# Designing an antibody Fv against ribosomal protein L9

The target is 50S ribosomal protein L9 from Bacilli, possibly a single domain of it: MAKAERLKATLEAVTVELKAKVGADGRVFGSVSSKQVVQGLEKQAGIKIDKRKMTMDPIRSLGVTKVPVKLHHDVEAIFNVHVSEEK

The starting Fv, with each chain numbered sequentially: VH: QVQLQESGPGLVKPSETLSLTCTVSGYSMEIYDAFGWIRQPPGKGLEWIGSILVSGGTYYNPSLKTRVTISVDTSKNQFSLKLSSVTAADTAVYYCARYERLKLDDSYFFASGFDIWGQGTMVTVSS VL: QSALTQPPSASGSPGQSVTISCTGTSSDVFGSNGISWYQQHPGKAPKLMIYEVSERSSGVPDRFSGSKSGNTASLTVSGLQAEDEADYYCSSEFGVLYWVFGGGTKLTVL

Backbone model:
């Protein structure tokens, strides 16, 4: 319980920064997957979570997406993913 | 046993770069490890300088950020501190330290504490 | 961001209890991040005593306890012994992996 609430607080302070190439229409080429998000979170904040406990669709637009993750029974965190254009 | 040991010159001239290395022994650094540098001017309190994740992220005290570079070399099991443009105000004992790591089910994150510290090395900035 | 304020000194007699406070200027200091306490004897490196507000580090006797209420964290040392005479620092993480230390409290055992 205490560990889950601490991880929630830490995660909710995080914004994972990812870059993606955009197509001619301004949309993300392909998408940003949950695997990329988990890898970014680990690299940038040293937090490892199980991607199966995240609830997200592939990200197809630039900007900030809020990602819920189930940490423990009755404990859910929401952290930010910011996708910006890769040049 | 896991040990951290600071090394580097004990005397640095003003305007030059302070350079220290911390050698980790007793185990090999893992991708989920993080380390920090903390200093203490004589007779004064502790000041966090910055931290590094083995996975690549760095975090610096905003008051020092423009002068600090922290790096890690996993092949040598070492991490380092460079502090540029030093003045007498940078005279201190410099400690390296390791973050305690927490596990929750299949998740890992860092505890709110440094569980292993080096013995510290005094660096004097003097003309 | 906020500084952590500790009293510069504290004292007690052997066998008594002493509480050292650590006050932030904002609930963000303690509400979303963990708190740790370090003991430092003269000429030695700091030693982690308490992390995550109230968890004792390995080998730390149970007469050391930590708590938090609002913007104030507390370290309580009960059954004071001469070896407890040292400087004590609180620390808190702000945001992600950004740390602040309190100014330190010199504990004297009378």
């Amino acid at each position: 319980m205490a560990k889950a609430e601490r991880l929630k607080a830490t995660l909710e302070a995080v914004t994972v920064e990812l870059k993606a190439k955009v197509g001619a229409d301004g949309r993300v080429f392909g998408s940003v997957s949950s695997k990329q998000v988990v890898q970014g979170l680990e690299k940038q904040a040293g937090i490892k979570i199980d991607k199966r406990k995240m609830t997200m669709d592939p990200i197809r637009s630039l900007g900030v997406t809020k990602v819920p993750v189930k940490l423990h029974h009755d404990v859910e965190a929401i952290f930010n993913v910011h996708v910006s254009e890769e040049k | 046993q896991v040990q951290l040991q600071e090394s580097g010159p004990g005397l640095v001239k003003p305007s030059e770069t302070l350079s220290l290395t911390c050698t980790v022994s007793g185990y090999s650094m893992e991708i989920y490890d993080a380390f920090g540098w903390i200093r203490q001017p004589p007779g004064k309190g502790l000041e966090w300088i910055g931290s590094i994740l083995v996975s690549g992220g760095t975090y610096y005290n905003p008051s020092l950020k423009t002068r600090v570079t922290i790096s890690v070399d996993t092949s040598k099991n070492q991490f380092s501190l460079k502090l540029s443009s030093v003045t007498a105000a940078d005279t201190a004992v410099y400690y390296c330290a390791r973050y305690e790591r927490l596990k929750l089910d299949d998740s890992y994150f860092f505890a709110s504490g440094f569980d292993i510290w080096g013995q510290g090395t005094m660096v004097t900035v003097s003309s | 961001q906020s500084a952590l304020t500790q009293p510069p000194s504290a004292s007690g007699s052997p066998g008594q209890s002493v509480t050292i406070s650590c006050t932030g200027t904002s609930s963000d200091v303690f509400g979303s991040n963990g708190i740790s306490w370090y003991q430092q004897h003269p000429g030695k490196a700091p030693k982690l005593m308490i992390y995550e507000v109230s968890e004792r580090s390995s080998g730390v006797p149970d007469r050391f306890s930590g708590s938090k209420s609002g913007n104030t964290a507390s370290l309580t040392v009960s059954g004071l012994q001469a070896e407890d005479e040292a400087d004590y620092y609180c620390s808190s993480e702000f945001g992600v992996l950004y740390w602040v230390f309190g100014g330190g409290t010199k504990l004297t055992v009378l």

Every structure and binding outcome here is computed, not measured.

## Variant 1

Does heavy-chain A111->P sacrifice binding strength?

Prediction: Yes, strength is sacrificed.

In CDR-H3, alanine grazes target R6, whereas proline grazes A45 and G46. Heavy-chain Y108 gains packing against target L7, I49 and D50, but loses its backbone hydrogen bond to K48, as heavy-chain K103 does to K3. Proline restricts the backbone and may reshape this loop at the cost of those bonds. The starting design remains the parent.

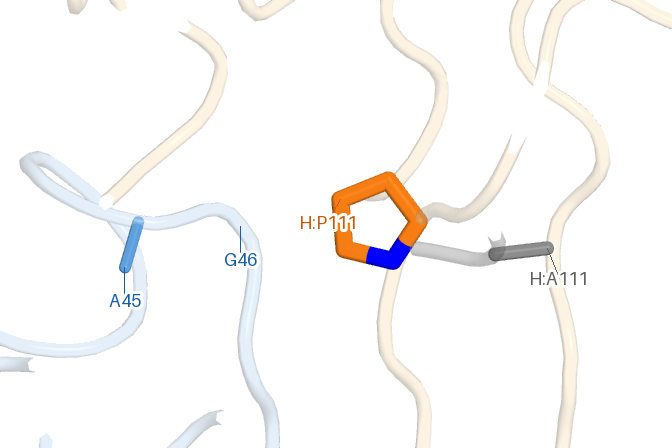
Heavy-chain A111->P near target A45 and G46, with the old binder laid onto the new pose, the old side chain gray, the new one orange and target residues blue. Here and below, any dashes link polar atoms that lie close in one sampled model; the description keeps to bonds found in a majority of the models.

## Variant 2

Does the heavy-chain G57->S variant bind less or more avidly than the parent?

Prediction: More avidly.

Glycine in CDR-H2 only brushes target K43. Serine hydrogen-bonds to that residue's backbone, although heavy-chain S55 gives up its bond to the E42 backbone. A small hydroxyl plausibly suits the end of this target helix, where backbone groups lack helical partners. This variant becomes the parent.

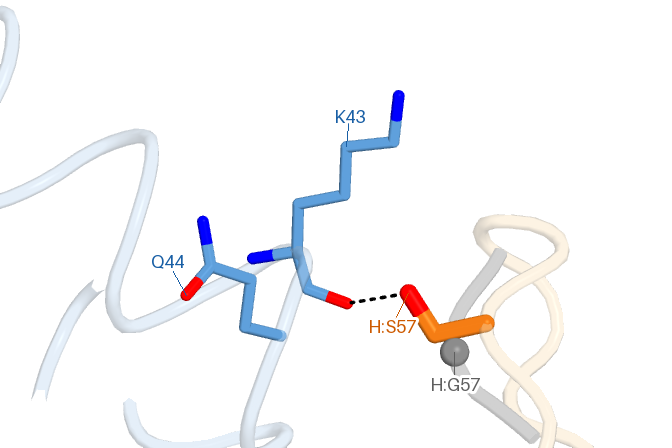
Heavy-chain G57->S beside target K43 and Q44.

## Variant 3

Could light-chain S32->N give the binder a tighter hold?

Prediction: No, the hold stays similar.

Serine in CDR-L1 skims the target helix at R6, A9 and T10. The larger asparagine rests against A9 but makes no hydrogen bond, which may be why it adds so little. The parent keeps serine.

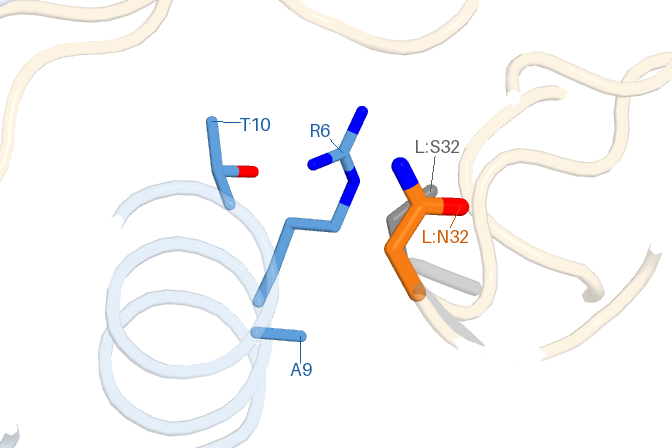
Light-chain S32->N beside target R6, A9 and T10.

## Variant 4

What's the likely effect of heavy-chain E30->K + Y108->F + F109->Y + light-chain F94->A?

Prediction: Likely a loss in binding.

CDR-H3 changes its footing. Heavy-chain F108 moves onto target L7, I49, K53 and L71, while Y109 takes over the backbone bond and packing with K48, abandoning the contacts F109 made with R6 and L7. Heavy-chain 30 and light-chain 94 have no lasting target contact before or after. No single mutation can be blamed, and none is kept.

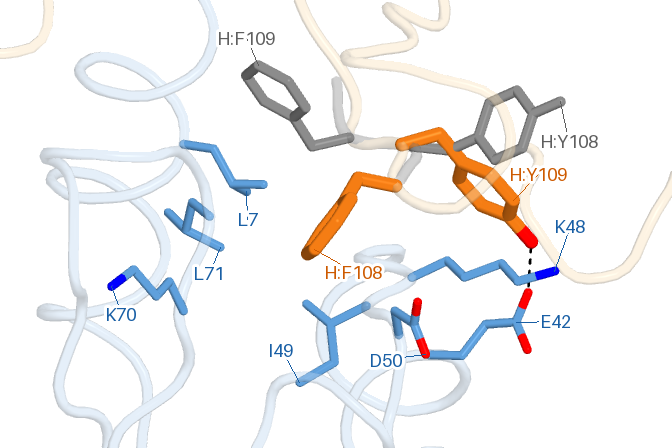
Heavy-chain Y108->F + F109->Y with target L7, K48, I49 and L71 among the residues drawn.

## Variant 5

Does heavy-chain Y32->K + Y108->I + F110->Y + light-chain G31->D weaken or strengthen binding?

Prediction: It weakens binding greatly.

In CDR-H1, Y32 hydrogen-bonds to target E42 and lies against E42 and K48. Lysine hardly reaches E42, despite its opposite charge. Heavy-chain I108 trades the K48 backbone bond for packing with I49 and L71, Y110 loosens the contact with G46, and light-chain D31 only skims the R6 helix. Heavy-chain F109 also leaves R6. These losses probably add up, and the parent stands.

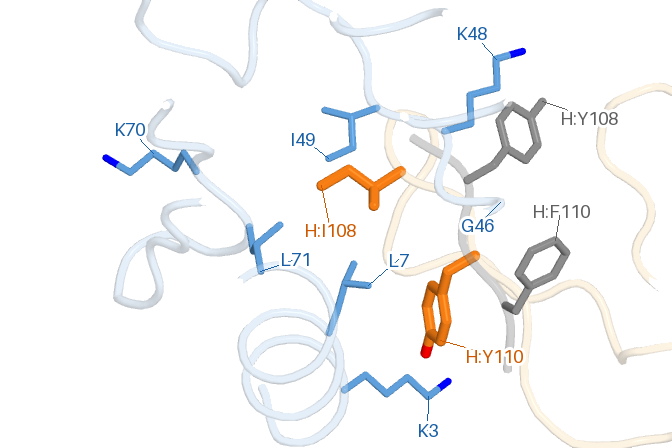
Heavy-chain Y108->I + F110->Y near target G46, K48, I49 and L71, with the old binder laid onto the new pose.

## Variant 6

Does heavy-chain S107->D sacrifice binding strength?

Prediction: Yes, some strength is lost.

This CDR-H3 serine hydrogen-bonds to the target K48 backbone. Aspartate instead bonds to the D50 backbone, meets I49 and forms a salt bridge with K53. That looks richer, but losing the K48 bond and bringing a negative charge near D50 may cost more than the bridge returns. Serine stays.

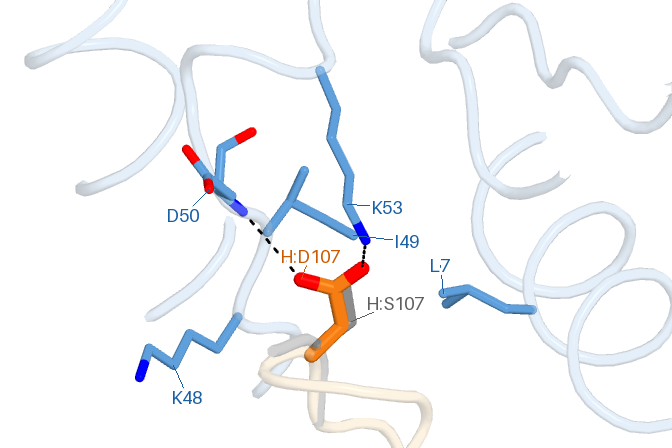
Heavy-chain S107->D near target K48, I49, D50 and K53.

## Variant 7

Would you expect the heavy-chain F109->M variant to bind less or more avidly than the parent?

Prediction: Much less avidly.

The CDR-H3 phenylalanine lies against target R6 and L7. With methionine, the complex cannot be placed reliably, so its new contacts are unknown. In this parent, a flat ring may brace against the helix better than a flexible chain can. The mutation is dropped.

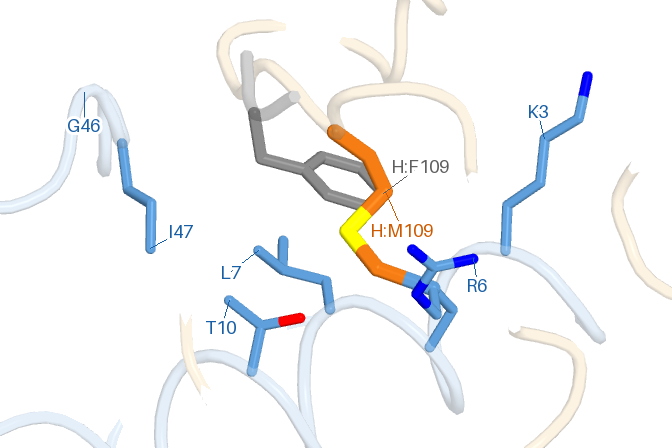
Heavy-chain F109->M with target K3, R6, L7 and T10 among the residues drawn.

## Variant 8

Could heavy-chain Y59->N + L104->F + light-chain S32->G + L97->T tighten the hold?

Prediction: No, the hold is far looser.

Heavy-chain F104 keeps leucine's contacts with target K3 and A4 and adds H72, while heavy-chain D105 gains a salt bridge with K53. However, heavy-chain N59 loses the tyrosine's bond to the Q44 backbone, and light-chain G32 and T97 lose their faint contacts. Light-chain V96 also leaves target A13, V14 and A45. Uncovering that nonpolar patch may matter, though the mutations cannot be separated. The parent is unchanged.

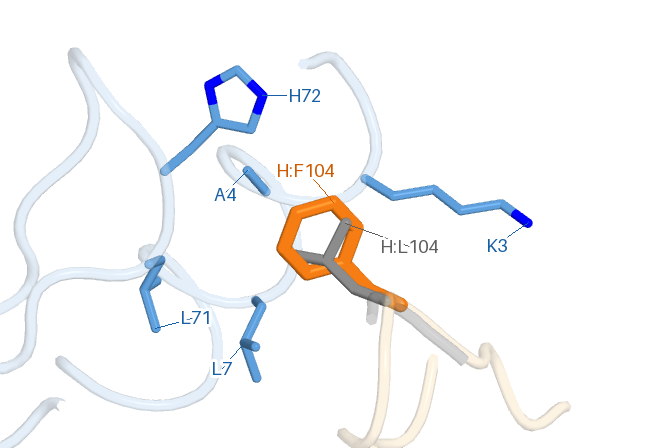
Heavy-chain L104->F near target K3, A4, L7, L71 and H72.

## Variant 9

What's the likely effect of heavy-chain V54->G + Y59->F + L102->I + Y108->M?

Prediction: Likely a gain in binding.

In CDR-H3, I102 settles against target K3, which leucine only grazed. M108 leaves K48 for I49, D50 and L71, where a flexible nonpolar chain plausibly fits well. Its neighbours shift roles: F109 now makes the K48 backbone bond, F110 covers R6 and L7, and S107 hydrogen-bonds to D50.

In CDR-H2, F59 loses the bond to target Q44, and position 54 remains out of contact. Heavy-chain I31, Y32 and L53 gain packing with K43, G46 and Q44, respectively. Variants 4 and 5 also put position 108 on I49 and L71, so that move alone does not explain the gain. The whole set enters the parent.

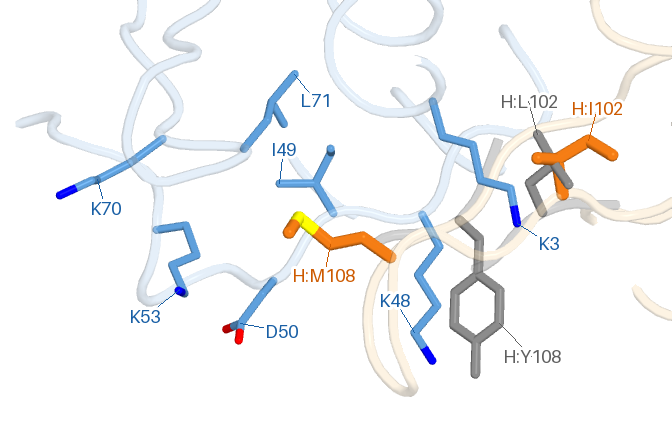
Heavy-chain L102->I + Y108->M near target K3, I49, D50 and L71, with the old binder laid onto the new pose.

## Variant 10

Does heavy-chain S107->W + F110->I + light-chain E52->Y weaken or strengthen binding?

Prediction: It weakens binding sharply.

Heavy-chain W107 touches target D50 without serine's hydrogen bond, and I110 keeps L7 but loses R6. In CDR-L2, Y52 still meets R6 but lacks the charge for a salt bridge, and the bridge from light-chain E93 disappears too. Stripping this arginine of its partners is a plausible cause. Nothing is carried forward.

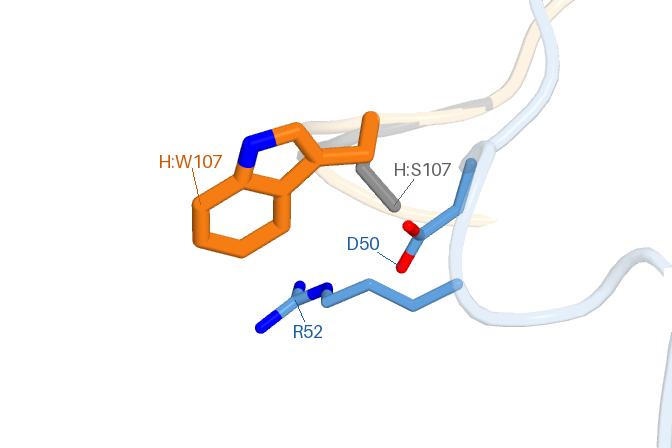
Heavy-chain S107->W beside target D50 and R52.

## Variant 11

Does heavy-chain S55->F + light-chain N33->Y + E52->Y sacrifice binding strength?

Prediction: Yes, strength is sacrificed.

Heavy-chain F55 leans on target E42 and K43 but lacks the hydroxyl that bonded to the K43 backbone, and nearby packing with K43, Q44 and G46 is lost. Light-chain Y33 gives up a faint contact with R6, while Y52 swaps the R6 salt bridge for a bond to its backbone. The rings seem poor substitutes for these polar contacts. The parent stands.

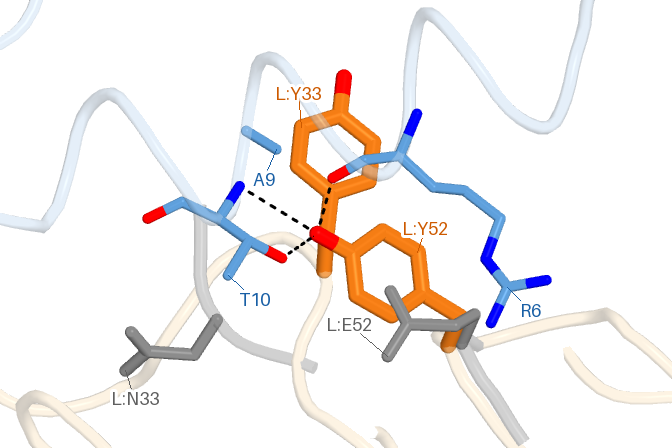
Light-chain N33->Y + E52->Y near target R6, A9 and T10, with the old binder laid onto the new pose.

## Variant 12

Does the heavy-chain S57->G + I102->L + light-chain S32->N variant bind less or more avidly than the parent?

Prediction: Less avidly.

Restoring heavy-chain G57 removes the hydrogen bond to the target K43 backbone. Heavy-chain L102 still meets K3, while light-chain N32 sits more loosely on A9 than serine does. Given variants 2 and 3, the missing hydroxyl at 57 is the likeliest cause, though it is not isolated here. None of these mutations is kept.

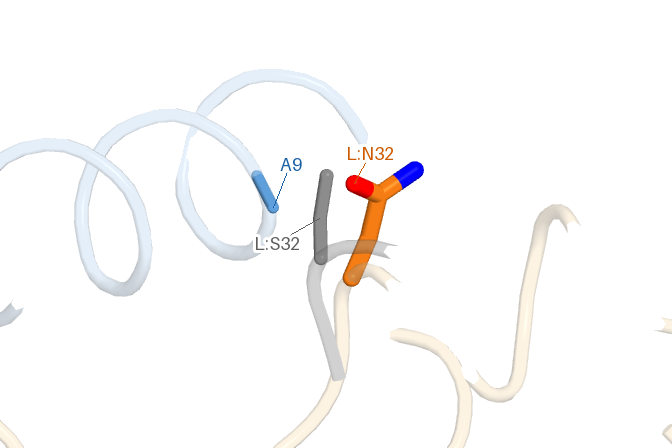
Light-chain S32->N beside target A9.

## Variant 13

Could heavy-chain S112->E give the binder a tighter hold?

Prediction: No, a much looser hold.

This CDR-H3 serine just brushes target R6, and glutamate forms a salt bridge with it. The contacts alone do not explain the loss. Since R6 already pairs with light-chain E52 and E93, another acid may crowd the site with negative charge. Serine stays.

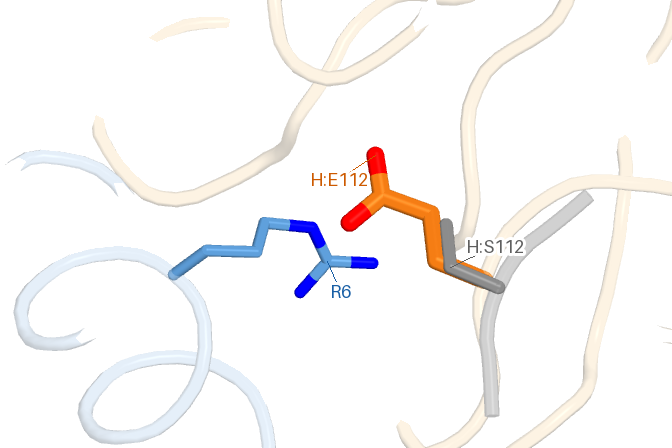
Heavy-chain S112->E beside target R6.

## Variant 14

What's the likely effect of heavy-chain Y32->T + F109->S + A111->P?

Prediction: Likely a gain in binding.

T32 keeps the tyrosine's packing with target E42 and G46 and adds K48. S109 loses the ring's packing with K48 but preserves the backbone bond, which needs no large side chain. P111 grazes A45 and G46, and heavy-chain R101 gains a hydrogen bond to the G46 backbone.

Why might these changes work after variants 1 and 7? F110 now covers R6 and L7, so the ring at 109 may be dispensable, and proline may suit the shifted loop. Credit belongs to the combination, which becomes the parent.

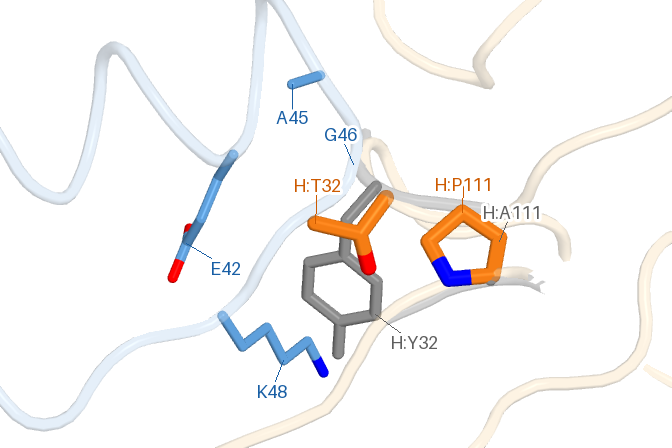
Heavy-chain Y32->T + A111->P near target E42, A45, G46 and K48.

## Variant 15

Does heavy-chain T32->S + S57->N + F110->Y weaken or strengthen binding?

Prediction: Neither; it's about steady.

S32 keeps target E42 and G46 but loses K48. N57 bonds to the backbone of Q44 in place of K43, and Y110 still covers R6 and L7. Light-chain E52 loses its R6 salt bridge, while heavy-chain I31 and M108 gain packing. These conservative swaps appear to balance out, and the parent is retained.

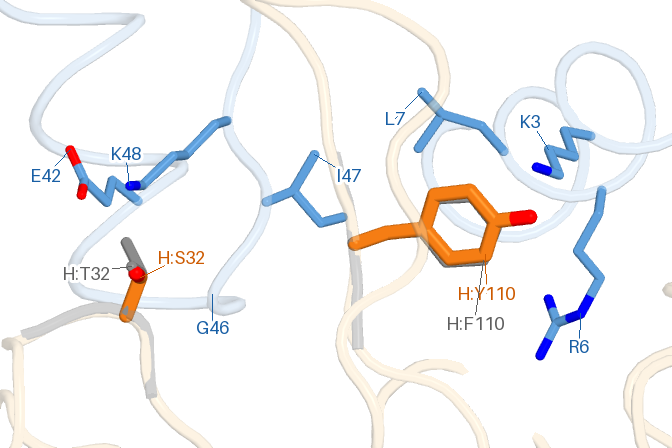
Heavy-chain T32->S + F110->Y with target R6, L7, E42, G46 and K48 among the residues drawn.

## Variant 16

Does heavy-chain S107->A + S109->R + P111->I + light-chain E52->D sacrifice binding strength?

Prediction: Yes, a great deal of it.

Heavy-chain A107 cannot keep the hydrogen bond to target D50. R109 retains the backbone bond but puts a positive charge beside K48, and I111 drifts from A45 and G46 toward R6. Light-chain D52 preserves the R6 salt bridge, so the lost hydroxyl, charge repulsion and a changed loop shape are likelier causes. The parent stands.

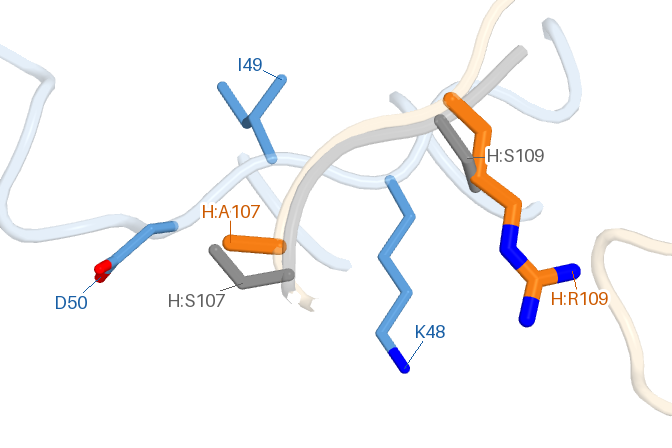
Heavy-chain S107->A + S109->R near target K48, I49 and D50.

## The final design and what the target asks for

Variant 14 is the best overall, predicted to bind far better than the start, with a confidently modelled interface. It carries heavy-chain Y32->T + V54->G + G57->S + Y59->F + L102->I + Y108->M + F109->S + A111->P.

Its sequence: VH: QVQLQESGPGLVKPSETLSLTCTVSGYSMEITDAFGWIRQPPGKGLEWIGSILGSGSTFYNPSLKTRVTISVDTSKNQFSLKLSSVTAADTAVYYCARYERIKLDDSMSFPSGFDIWGQGTMVTVSS VL: QSALTQPPSASGSPGQSVTISCTGTSSDVFGSNGISWYQQHPGKAPKLMIYEVSERSSGVPDRFSGSKSGNTASLTVSGLQAEDEADYYCSSEFGVLYWVFGGGTKLTVL

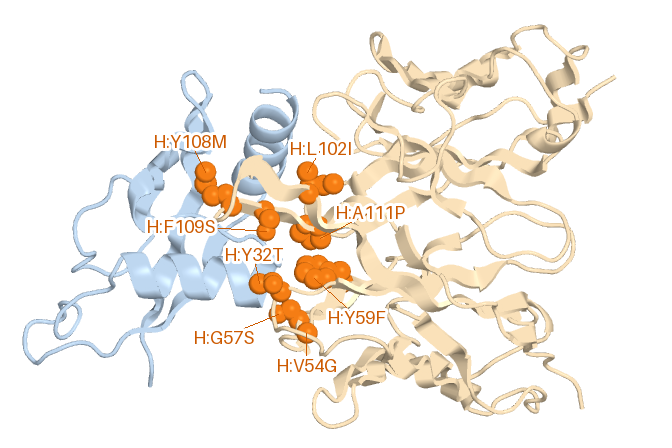
The final complex, with the target pale blue, the binder pale orange and side chains that differ from the start as orange spheres.

Along the target helix bearing K3, A4, R6 and L7, the predictions favor nonpolar side chains at heavy-chain 102 and 104 and an aromatic ring over R6 and L7, here at 110. R6 pairs with acids at light-chain 52 and 93, while light-chain V96 covers A13 and A45.

From target E42 to D50, they favor small polar residues and backbone hydrogen bonds. Heavy-chain S55 and S57 bond to K43, R101 to G46 and S109 to K48, while S107 engages D50. Heavy-chain T32 and L53 fit against this stretch, and M108 reaches I49 and L71.

They disfavor added acids at heavy-chain 107 or 112, even when a salt bridge forms, and removing the ring that covers R6 and L7. Less certainly, since these changes came in groups, they disfavor bulky rings at heavy-chain 55 and 107 or light-chain 52, and a positive charge beside target K48. Preferences within CDR-H3 appear to depend on how the loop sits, so judge each mutation in its current parent.